The target is a NUDIX domain-containing protein from Burkholderiales, and the sequence shown may be only one domain of it. Proteins of this family typically hydrolyse nucleoside diphosphates linked to some other group.

Target sequence: MTRMQSVVDVHVLFLNDQNECLFIQRANTGHRDGQYSLVAGHLEPGESIEACAIRESMEEAGVTIAPGTLDFALVMRRDSEQNRISFFLSCRSWEGVLTNMEPHKCSGFVWAKLDYPPAPTVDYVANALERIREGVQLADFKP

The binder is a nanobody, a single antibody domain that reaches its target mainly through three loops, CDR1, CDR2 and CDR3. Residues are numbered sequentially along each chain, not by an antibody scheme.

Starting binder: EVQLVESGGGLVQAGGSLRLSCVASGINSKLDMMAWYRQPPGNERDWVATIYRDIINYADSVKGRFTVSRDNAKNTLYLQMNSLEPEDTATYYCWDVYREIWGQGTLVTVSS

Backbone model:
């Protein structure tokens, strides 16, 4: 093995006029079920970070995000078996109504403040939100 | 080098129907995430609908009256507009979300 491999994923923080973030509750996924997380997914071959965020937002939440309207929030390296690089982008403008498009994998959506996320929130997500609130742009996370 | 060309616009009386087409051409012109927007005279472009695979979302103002579909073999996106109202008068554009490519637009005028 000559180079370390990484899985890249992208997370979207939808922020409303009350400065709350959208959380989604995991269900029937076999992993961290019952915990809250963000709209997110794996980067596909040939896909930009922005395109991934746009795609996942449509797939999971049914909204259209125009290119150029996402803001960078954080890059987190998750020191795990898969060695993940997790991008976090924020969004304050979208077309459509945020709707649970994957009810078989998500039991619901909830709005909550970044400093008071719903309980329980997935561990690296909770850490990322704290880093973002602190103005940190690059983080490492060990489970 | 993808190009989008809309067609099917015209003058129609209130209550009528029209079907708009958007044909994609050029290298790698396969349809992916596509949207319809419309620009009423003197106003900004308004979102109408977005389609990605079998997922379609509509603006509340058109839900139940407009239907998006596509024919991937023809690289064509459709907007079926029923129960048209004067407020639907606009230039309609298709938009390739990822490539950020707009068509030239097709004018729909709905008379009372």
């Amino acid at each position: 093995m000559t180079r370390m491999q990484s899985v890249v994923d992208v997370h979207v923080l939808f922020l409303n006029d009350q400065n709350e973030c959208l959380f989604i509750q995991r269900a029937n996924t076999g992993h961290r079920d019952g915990q809250y997380s963000l709209v997110a997914g794996h980067l596909e071959p040939g896909e930009s970070i922005e395109a991934c965020a746009i795609r996942e937002s449509m797939e999971e939440a049914g909204v259209t995000i125009a290119p150029g309207t996402l803001d960078f929030a954080l890059v987190m390296r998750r020191d795990s078996e898969q060695n993940r690089i997790s991008f976090f982008l924020s969004c304050r403008s979208w077309e459509g109504v945020l709707t649970n498009m994957e009810p078989h994998k998500c039991s619901g959506f909830v709005w909550a403040k970044l400093d008071y996320p719903p309980a329980p929130t997935v561990d690296y997500v909770a850490n990322a939100l704290e880093r973002i609130r602190e103005g940190v742009q690059l983080a490492d996370f060990k489970p | 080098e993808v190009q989008l060309v809309e067609s099917g616009g015209g003058l129609v009386q209130a209550g009528g129907s029209l079907r708009l087409s958007c044909v994609a051409s050029g290298i790698n012109s396969k349809l992916d995430m596509m949207a319809w927007y419309r620009q009423p005279p003197g106003n900004e472009r308004d979102w109408v609908a977005t389609i990605y695979r079998d997922i379609i979302n509509y603006a509340d103002s058109v839900k139940g009256r407009f239907t998006v579909s596509r024919d991937n073999a023809k690289n064509t996106l459709y907007l079926q507009m029923n129960s048209l109202e004067p407020e639907d008068t606009a230039t309609y554009y298709c938009w390739d979300v990822y490539r950020e490519i707009w068509g030239q637009g097709t004018l729909v005028t709905v008379s009372s």

The site on the target combines a helical face, from Glu50 to Glu59, with the loops around it: Pro45 to Ser48, Gly62 to Pro67, and Glu95, Gly96 and Met101 nearby. It offers greasy patches (Ala51, Ile54, Met58, Pro67) edged by charge (Glu50, Arg55, Glu59). All structures and outcomes here are computed, not measured, so read them as predictions rather than experimental findings.

In the starting model, the binder's Met33 (CDR1) rests on the target's Ile54 and Met58. From CDR2, Thr50 hydrogen-bonds to Thr64, Tyr52 covers Arg55, Met58 and Glu59, and Arg53 forms a salt bridge with Glu59. From CDR3, Trp95 lies against Ala66 and Pro67, and Tyr98 against Ala51 and Ile54. Each round below is compared with the template, the best design up to that point.

The first round combines L31G, R53K and Y98F. The modelled interface improves, and the triple variant becomes the template. Position 31 in CDR1 has no steady target contact before or after. Lys53 makes only slight contact with Glu59, where Arg53 had a salt bridge. Phe98 keeps Ala51 and Ile54 and adds Arg55, perhaps because losing the hydroxyl suits a largely greasy patch. The three changes came together, so none can claim the gain.

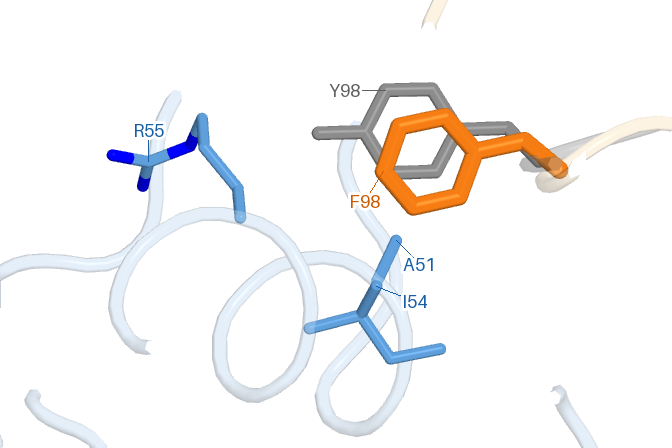
Y98F in close-up, with the old side chain in gray, the new one in orange, and target residues Ala51, Ile54 and Arg55 in blue. Each close-up shows one of several predicted models, with close polar atoms joined by dashes; the discussion ignores those that don't recur across predictions.

The second round makes a single substitution in CDR3, W95L. The modelled interaction gets weaker, and the template stays. Trp95 covers the target's Ala66 and Pro67; Leu95 reaches only Pro67. The smaller, non-aromatic side chain probably leaves part of this greasy surface uncovered, and new contacts elsewhere, including a hydrogen bond from Tyr52 to Glu59, do not make up for it.

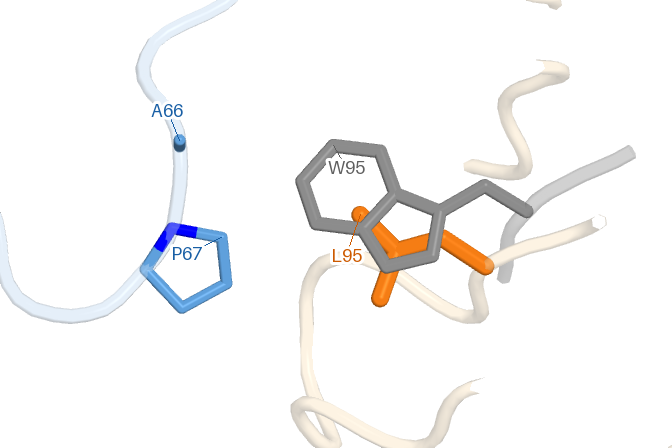
W95L in close-up, beside target residues Ala66 and Pro67.

Three CDR2 substitutions follow: T50S + Y52L + N57Y. Together they make the modelled interface deteriorate, so the template is kept. Ser50 retains the hydrogen bond to Thr64, Leu52 loses touch with Arg55, and Tyr57 gains Met101 but gives up the bond Asn57 made to the backbone of Gly62. The binder's pose also shifts. Leucine's smaller, non-aromatic side chain may cover less of the surface than Tyr52, but the round cannot separate the three.

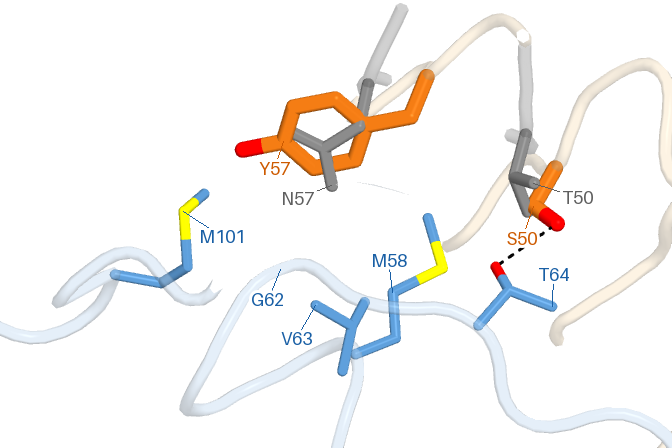
N57Y and T50S in close-up, near target residues Met58, Gly62, Val63, Thr64 and Met101.

Position 57 returns alone in the next round, as N57K. The modelled interaction gets stronger, and Lys57 joins the template. The contacts do not explain this: Lys57 still lies against Gly62 but loses Asn57's hydrogen bond to that residue's backbone, and Ile55 lets go of Glu59. One possibility is that lysine's long chain can lie along the surface while its charged end stays in water.

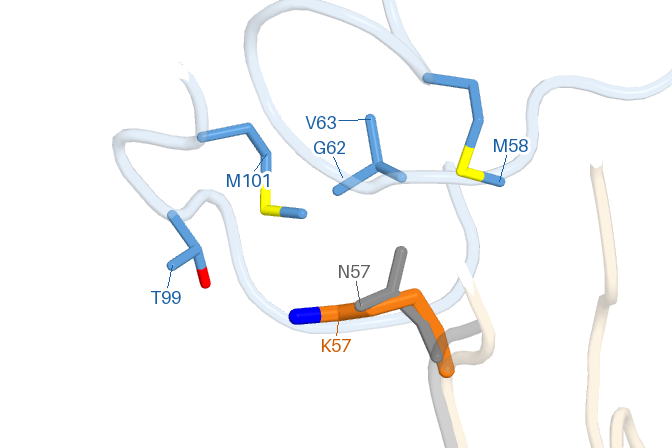
N57K in close-up, near target residues Met58, Gly62, Val63, Thr99 and Met101.

In round five, F98R puts a positive charge in CDR3. The modelled interface is about level with the template, which therefore stays. Phe98 had been resting on Ala51, Ile54 and Arg55. Arg98 instead forms a salt bridge with Glu44 and a hydrogen bond to the backbone of Pro45, in a shifted pose. The new polar contacts plausibly offset the lost greasy ones.

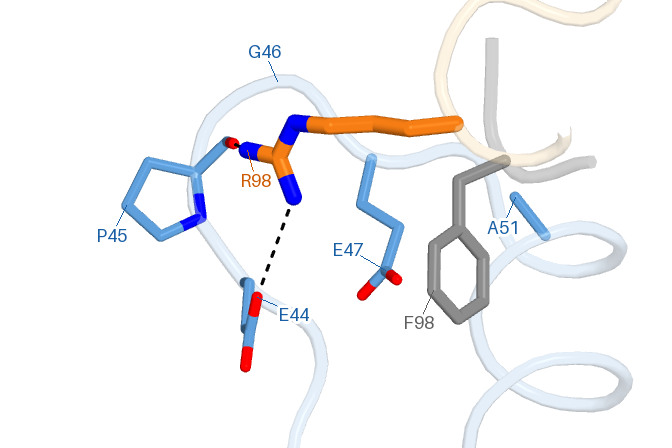
F98R in close-up, with the old binder laid onto the new pose, near target residues Glu44, Pro45, Gly46, Glu47 and Ala51.

Round six combines Y52K, V97I and F98K. The modelled interface deteriorates sharply, and the template is unchanged. Lys52 has only glancing contact with Arg55, Met58 and Glu59, all of which Tyr52 covered. Lys98 is similarly loose near Pro45, Gly46 and Ala51. Ile97 does settle on Ala51 and Ile54. Swapping two aromatic rings for flexible charged chains probably costs packing, though the blame cannot be divided.

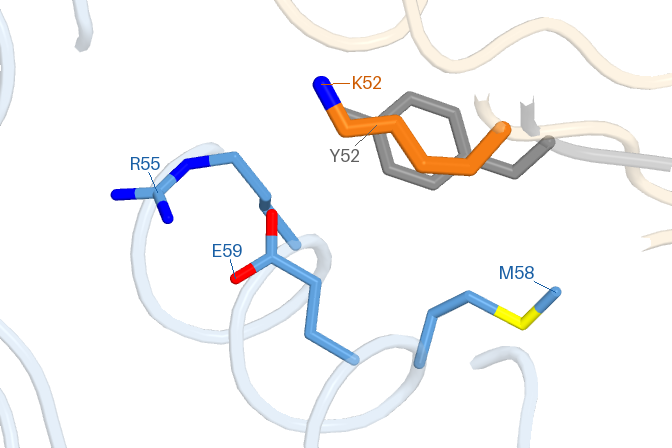
Y52K in close-up, near target residues Arg55, Met58 and Glu59.

Next comes R99H, in CDR3. The modelled interface improves, and His99 enters the template. Neither Arg99 nor His99 has a steady target contact, so any effect is probably indirect. Around it, Trp47 moves from Gly96 to Thr64, Lys57 gains Met58 and Trp95 gains Ile54, while Thr50 loses its packing on Thr64 and Ile55 its contact with Met58. These exchanges do not clearly account for the gain.

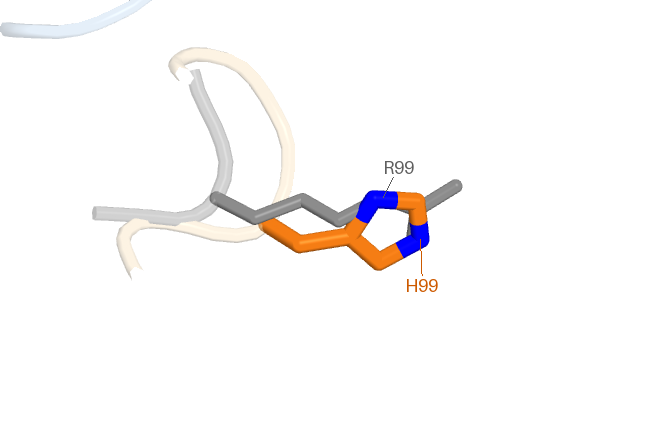
R99H in close-up, with the old binder laid onto the new pose and no target residue near enough to be drawn.

Round eight tries Y52R. The modelled interaction gets weaker, and Tyr52 remains in the template. Tyr52 packs on Arg55, Met58 and Glu59 and hydrogen-bonds to Glu59. Arg52 gains a salt bridge with Glu59, but Lys53 loses its own. Arg52 also sits close to the target's Arg55, where like charges should repel.

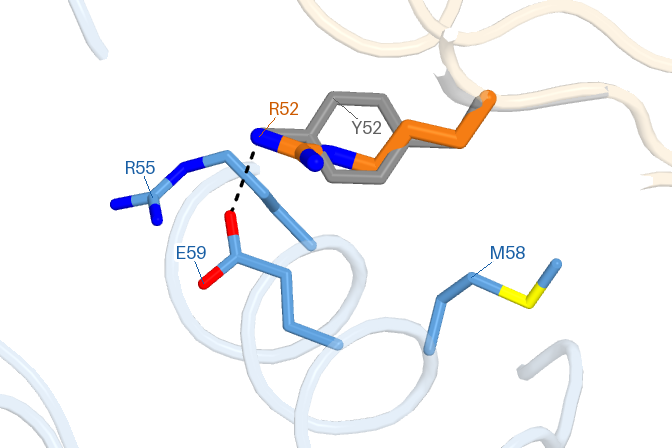
Y52R in close-up, near target residues Arg55, Met58 and Glu59.

K57F, F98L and E100S are then made together. The modelled interface becomes far worse, and the template holds. Phe57 touches the same residues as Lys57: Met58, Gly62 and Met101. In the current template Phe98 rests on Gly46 and Glu47, whereas Leu98 turns to Ala51 and Ile54. Ser100 escapes the like charge of Glu50 but loses Glu100's hydrogen bond to Ser48, which may matter. The trio hides each one's share.

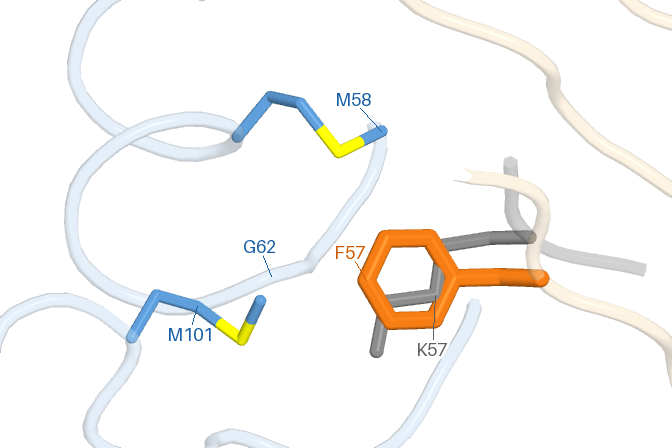
K57F in close-up, near target residues Met58, Gly62 and Met101.

Round ten brings T50L, I55L and F98W. The modelled interaction is much weaker, so nothing is carried forward. Leu50 packs on Met58 and Thr64 but, having no polar group, cannot keep Thr50's side-chain hydrogen bond to Thr64. Leu55 swaps Met101 for Met58. Trp98 stays on Gly46 and Glu47 and adds a bond to Gly46's backbone. Lys53 also loses its salt bridge with Glu59. Which substitution does the harm is unresolved.

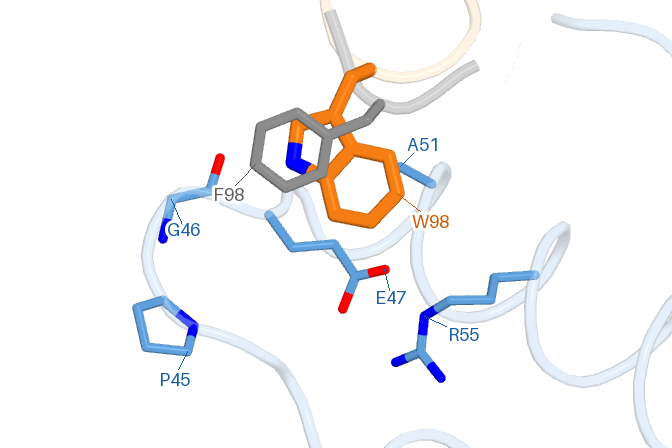
F98W in close-up, near target residues Pro45, Gly46, Glu47, Ala51 and Arg55.

T50Y, K53R and W95L make up round eleven. The modelled interface collapses to far below the template, which stays. The model finds no placement it can trust, so there are no new contacts to interpret. What is at stake is clear from the template: Thr50's bond to Thr64, Lys53's salt bridge with Glu59, and Trp95's packing on Ile54 and Pro67. A bulky ring at 50 may simply not fit.

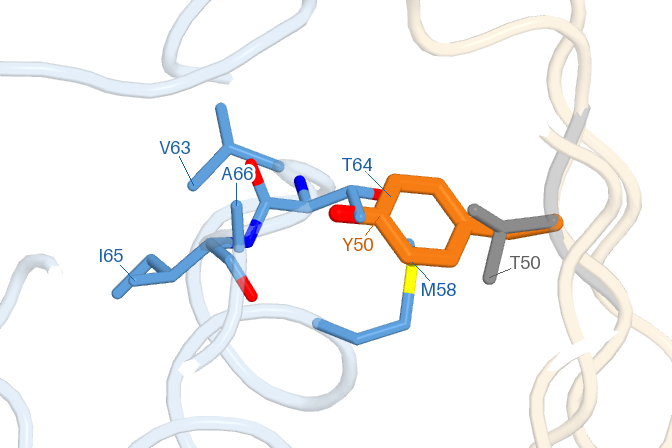
T50Y in close-up, with the variant laid onto the earlier design's pose, near target residues Met58, Val63, Thr64, Ile65 and Ala66.

Round twelve joins Y52H, F98V and E100D. The modelled interface deteriorates badly, and the template remains. His52 keeps every contact of Tyr52, including the hydrogen bond to Glu59, so the contacts at 52 do not explain the drop. Val98 only grazes Gly46 and Ala51, and Asp100 loses the bond to Ser48 while staying near Glu50. Shorter side chains at 98 and 100 may reach less well, but the three are not separated.

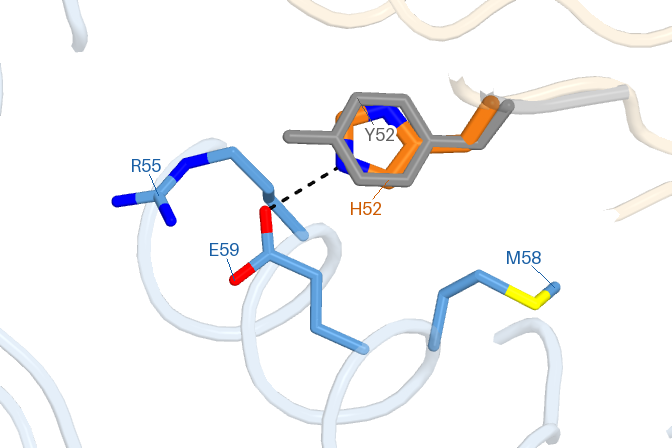
Y52H in close-up, near target residues Arg55, Met58 and Glu59.

T50F now tests position 50 by itself. The modelled interaction gets much weaker, and Thr50 stays in the template. Phe50 packs on both Met58 and Thr64, yet its side chain cannot form the hydrogen bond to Thr64, and Lys53 loses its salt bridge with Glu59. Extra greasy contact seems not to repay those polar losses.

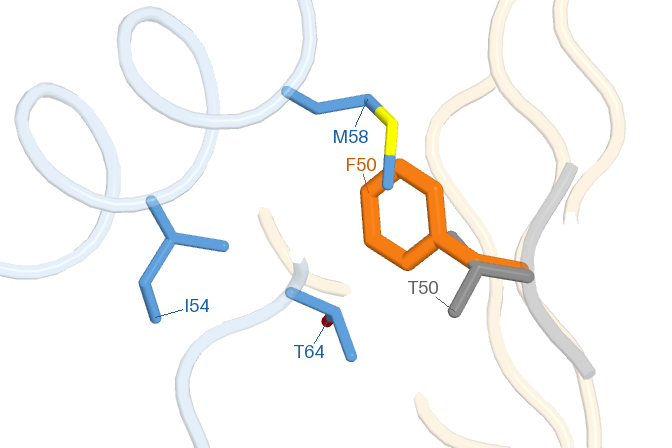
T50F in close-up, near target residues Ile54, Met58 and Thr64.

Y52E follows, also alone. The modelled interface is far worse, and the template does not change. Glu52 still touches Met58 and Glu59 but loses Arg55 and the hydrogen bond to Glu59. It places one negative charge beside another, a likely source of repulsion.

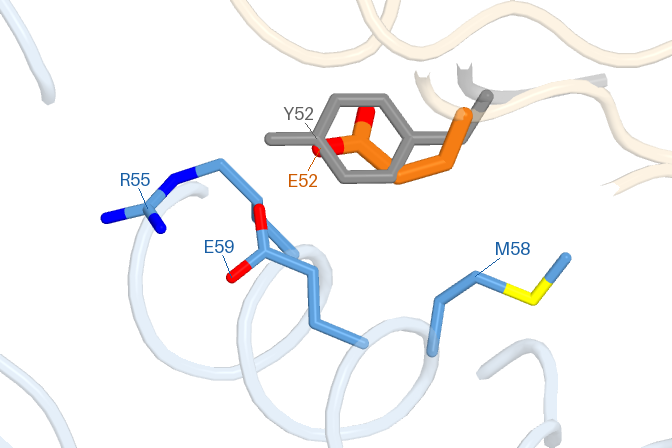
Y52E in close-up, near target residues Arg55, Met58 and Glu59.

Round fifteen is I55K, in CDR2. The modelled interaction is essentially unchanged, so the template keeps Ile55. Both side chains rest on Met101, and Met33 picks up Arg55 in the variant. Lysine's carbon chain can probably stand in for isoleucine here while its charge faces water.

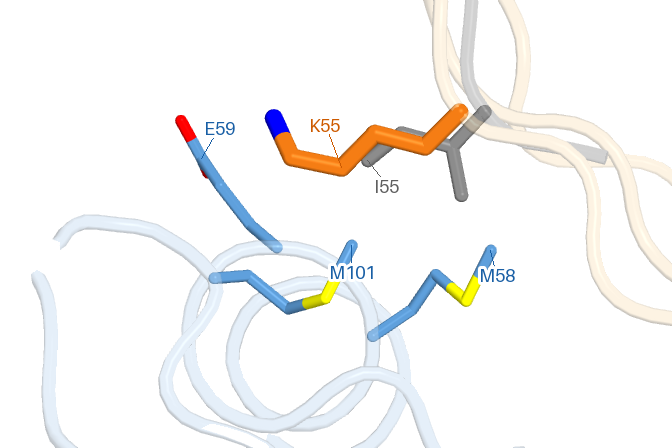
I55K in close-up, near target residues Met58, Glu59 and Met101.

T50L, Y52K and I55F are combined next. The modelled interface deteriorates severely, and the template stands. Again there is no trustworthy placement, so the new contacts cannot be read. The template's Thr50 bond to Thr64 and Tyr52 bond to Glu59 are both put at risk, since neither leucine nor lysine matches the side chain it replaces, but the cause remains open.

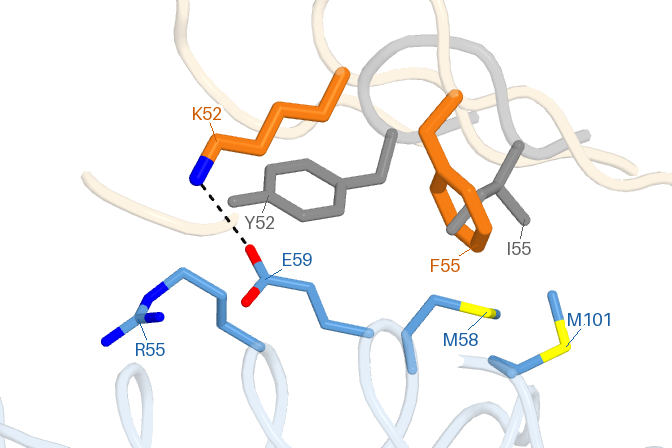
Y52K and I55F in close-up, near target residues Arg55, Met58, Glu59 and Met101.

Round seventeen is M33G, in CDR1. The modelled interaction becomes far weaker, and Met33 is retained. Met33 rests on Ile54 and Met58; Gly33 only brushes Met58. With no side chain, glycine presumably leaves a gap over this greasy part of the helical face.

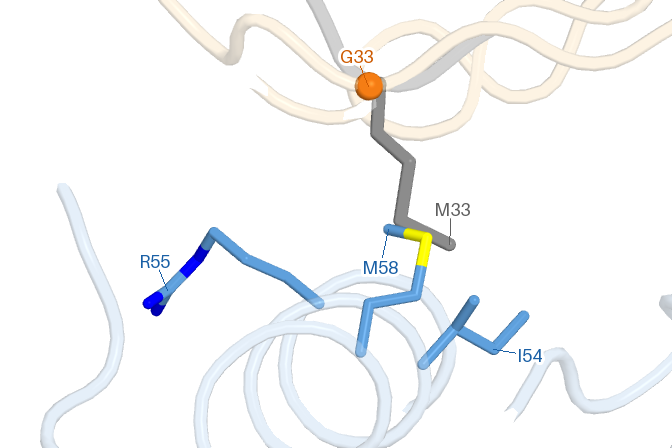
M33G in close-up, near target residues Ile54, Arg55 and Met58.

That completes the series. The best design is the template set in round seven, which carries L31G, R53K, N57K, Y98F and R99H. Its modelled interface is far better than the starting one, and its predicted pose is confident.

Best design: EVQLVESGGGLVQAGGSLRLSCVASGINSKGDMMAWYRQPPGNERDWVATIYKDIIKYADSVKGRFTVSRDNAKNTLYLQMNSLEPEDTATYYCWDVFHEIWGQGTLVTVSS

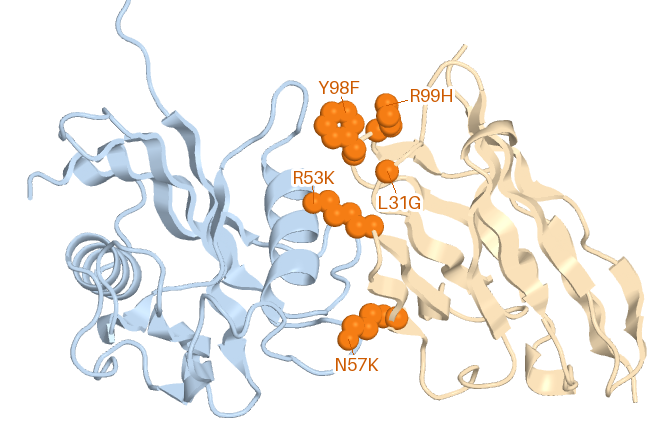
The whole complex, with the target in pale blue, the binder in pale orange, and the side chains that differ from the start as orange spheres.

What does this target want from a binder? The predictions favor a greasy core with specific polar contacts at its edge. At 33, they favor a side chain that fills the space over Ile54 and Met58, as methionine does; glycine is a poor choice. At 95, they favor a broad aromatic such as tryptophan against Pro67 and its neighbours, since leucine alone weakens the interface.

Position 50 favors a small side chain that can hydrogen-bond to Thr64. Phenylalanine fails there alone, and leucine and tyrosine appear only in failing combinations; serine keeps the bond, but its own effect is unknown. Position 52 favors tyrosine, which spans Arg55, Met58 and Glu59. Arginine and glutamate are each worse alone, so a charge here is best avoided, while histidine was tried only in company.

Position 57 favors lysine over asparagine, although the contacts do not say why. Position 55 accepts isoleucine or lysine beside Met101. Position 98 is less settled: phenylalanine serves well and arginine matches it, but the other replacements were never tested alone. Keeping Lys53 near Glu59 and Glu100 near Ser48 looks sensible, though neither has been isolated. Finally, His99 helps without touching the target, a reminder that contacts alone do not explain every predicted gain.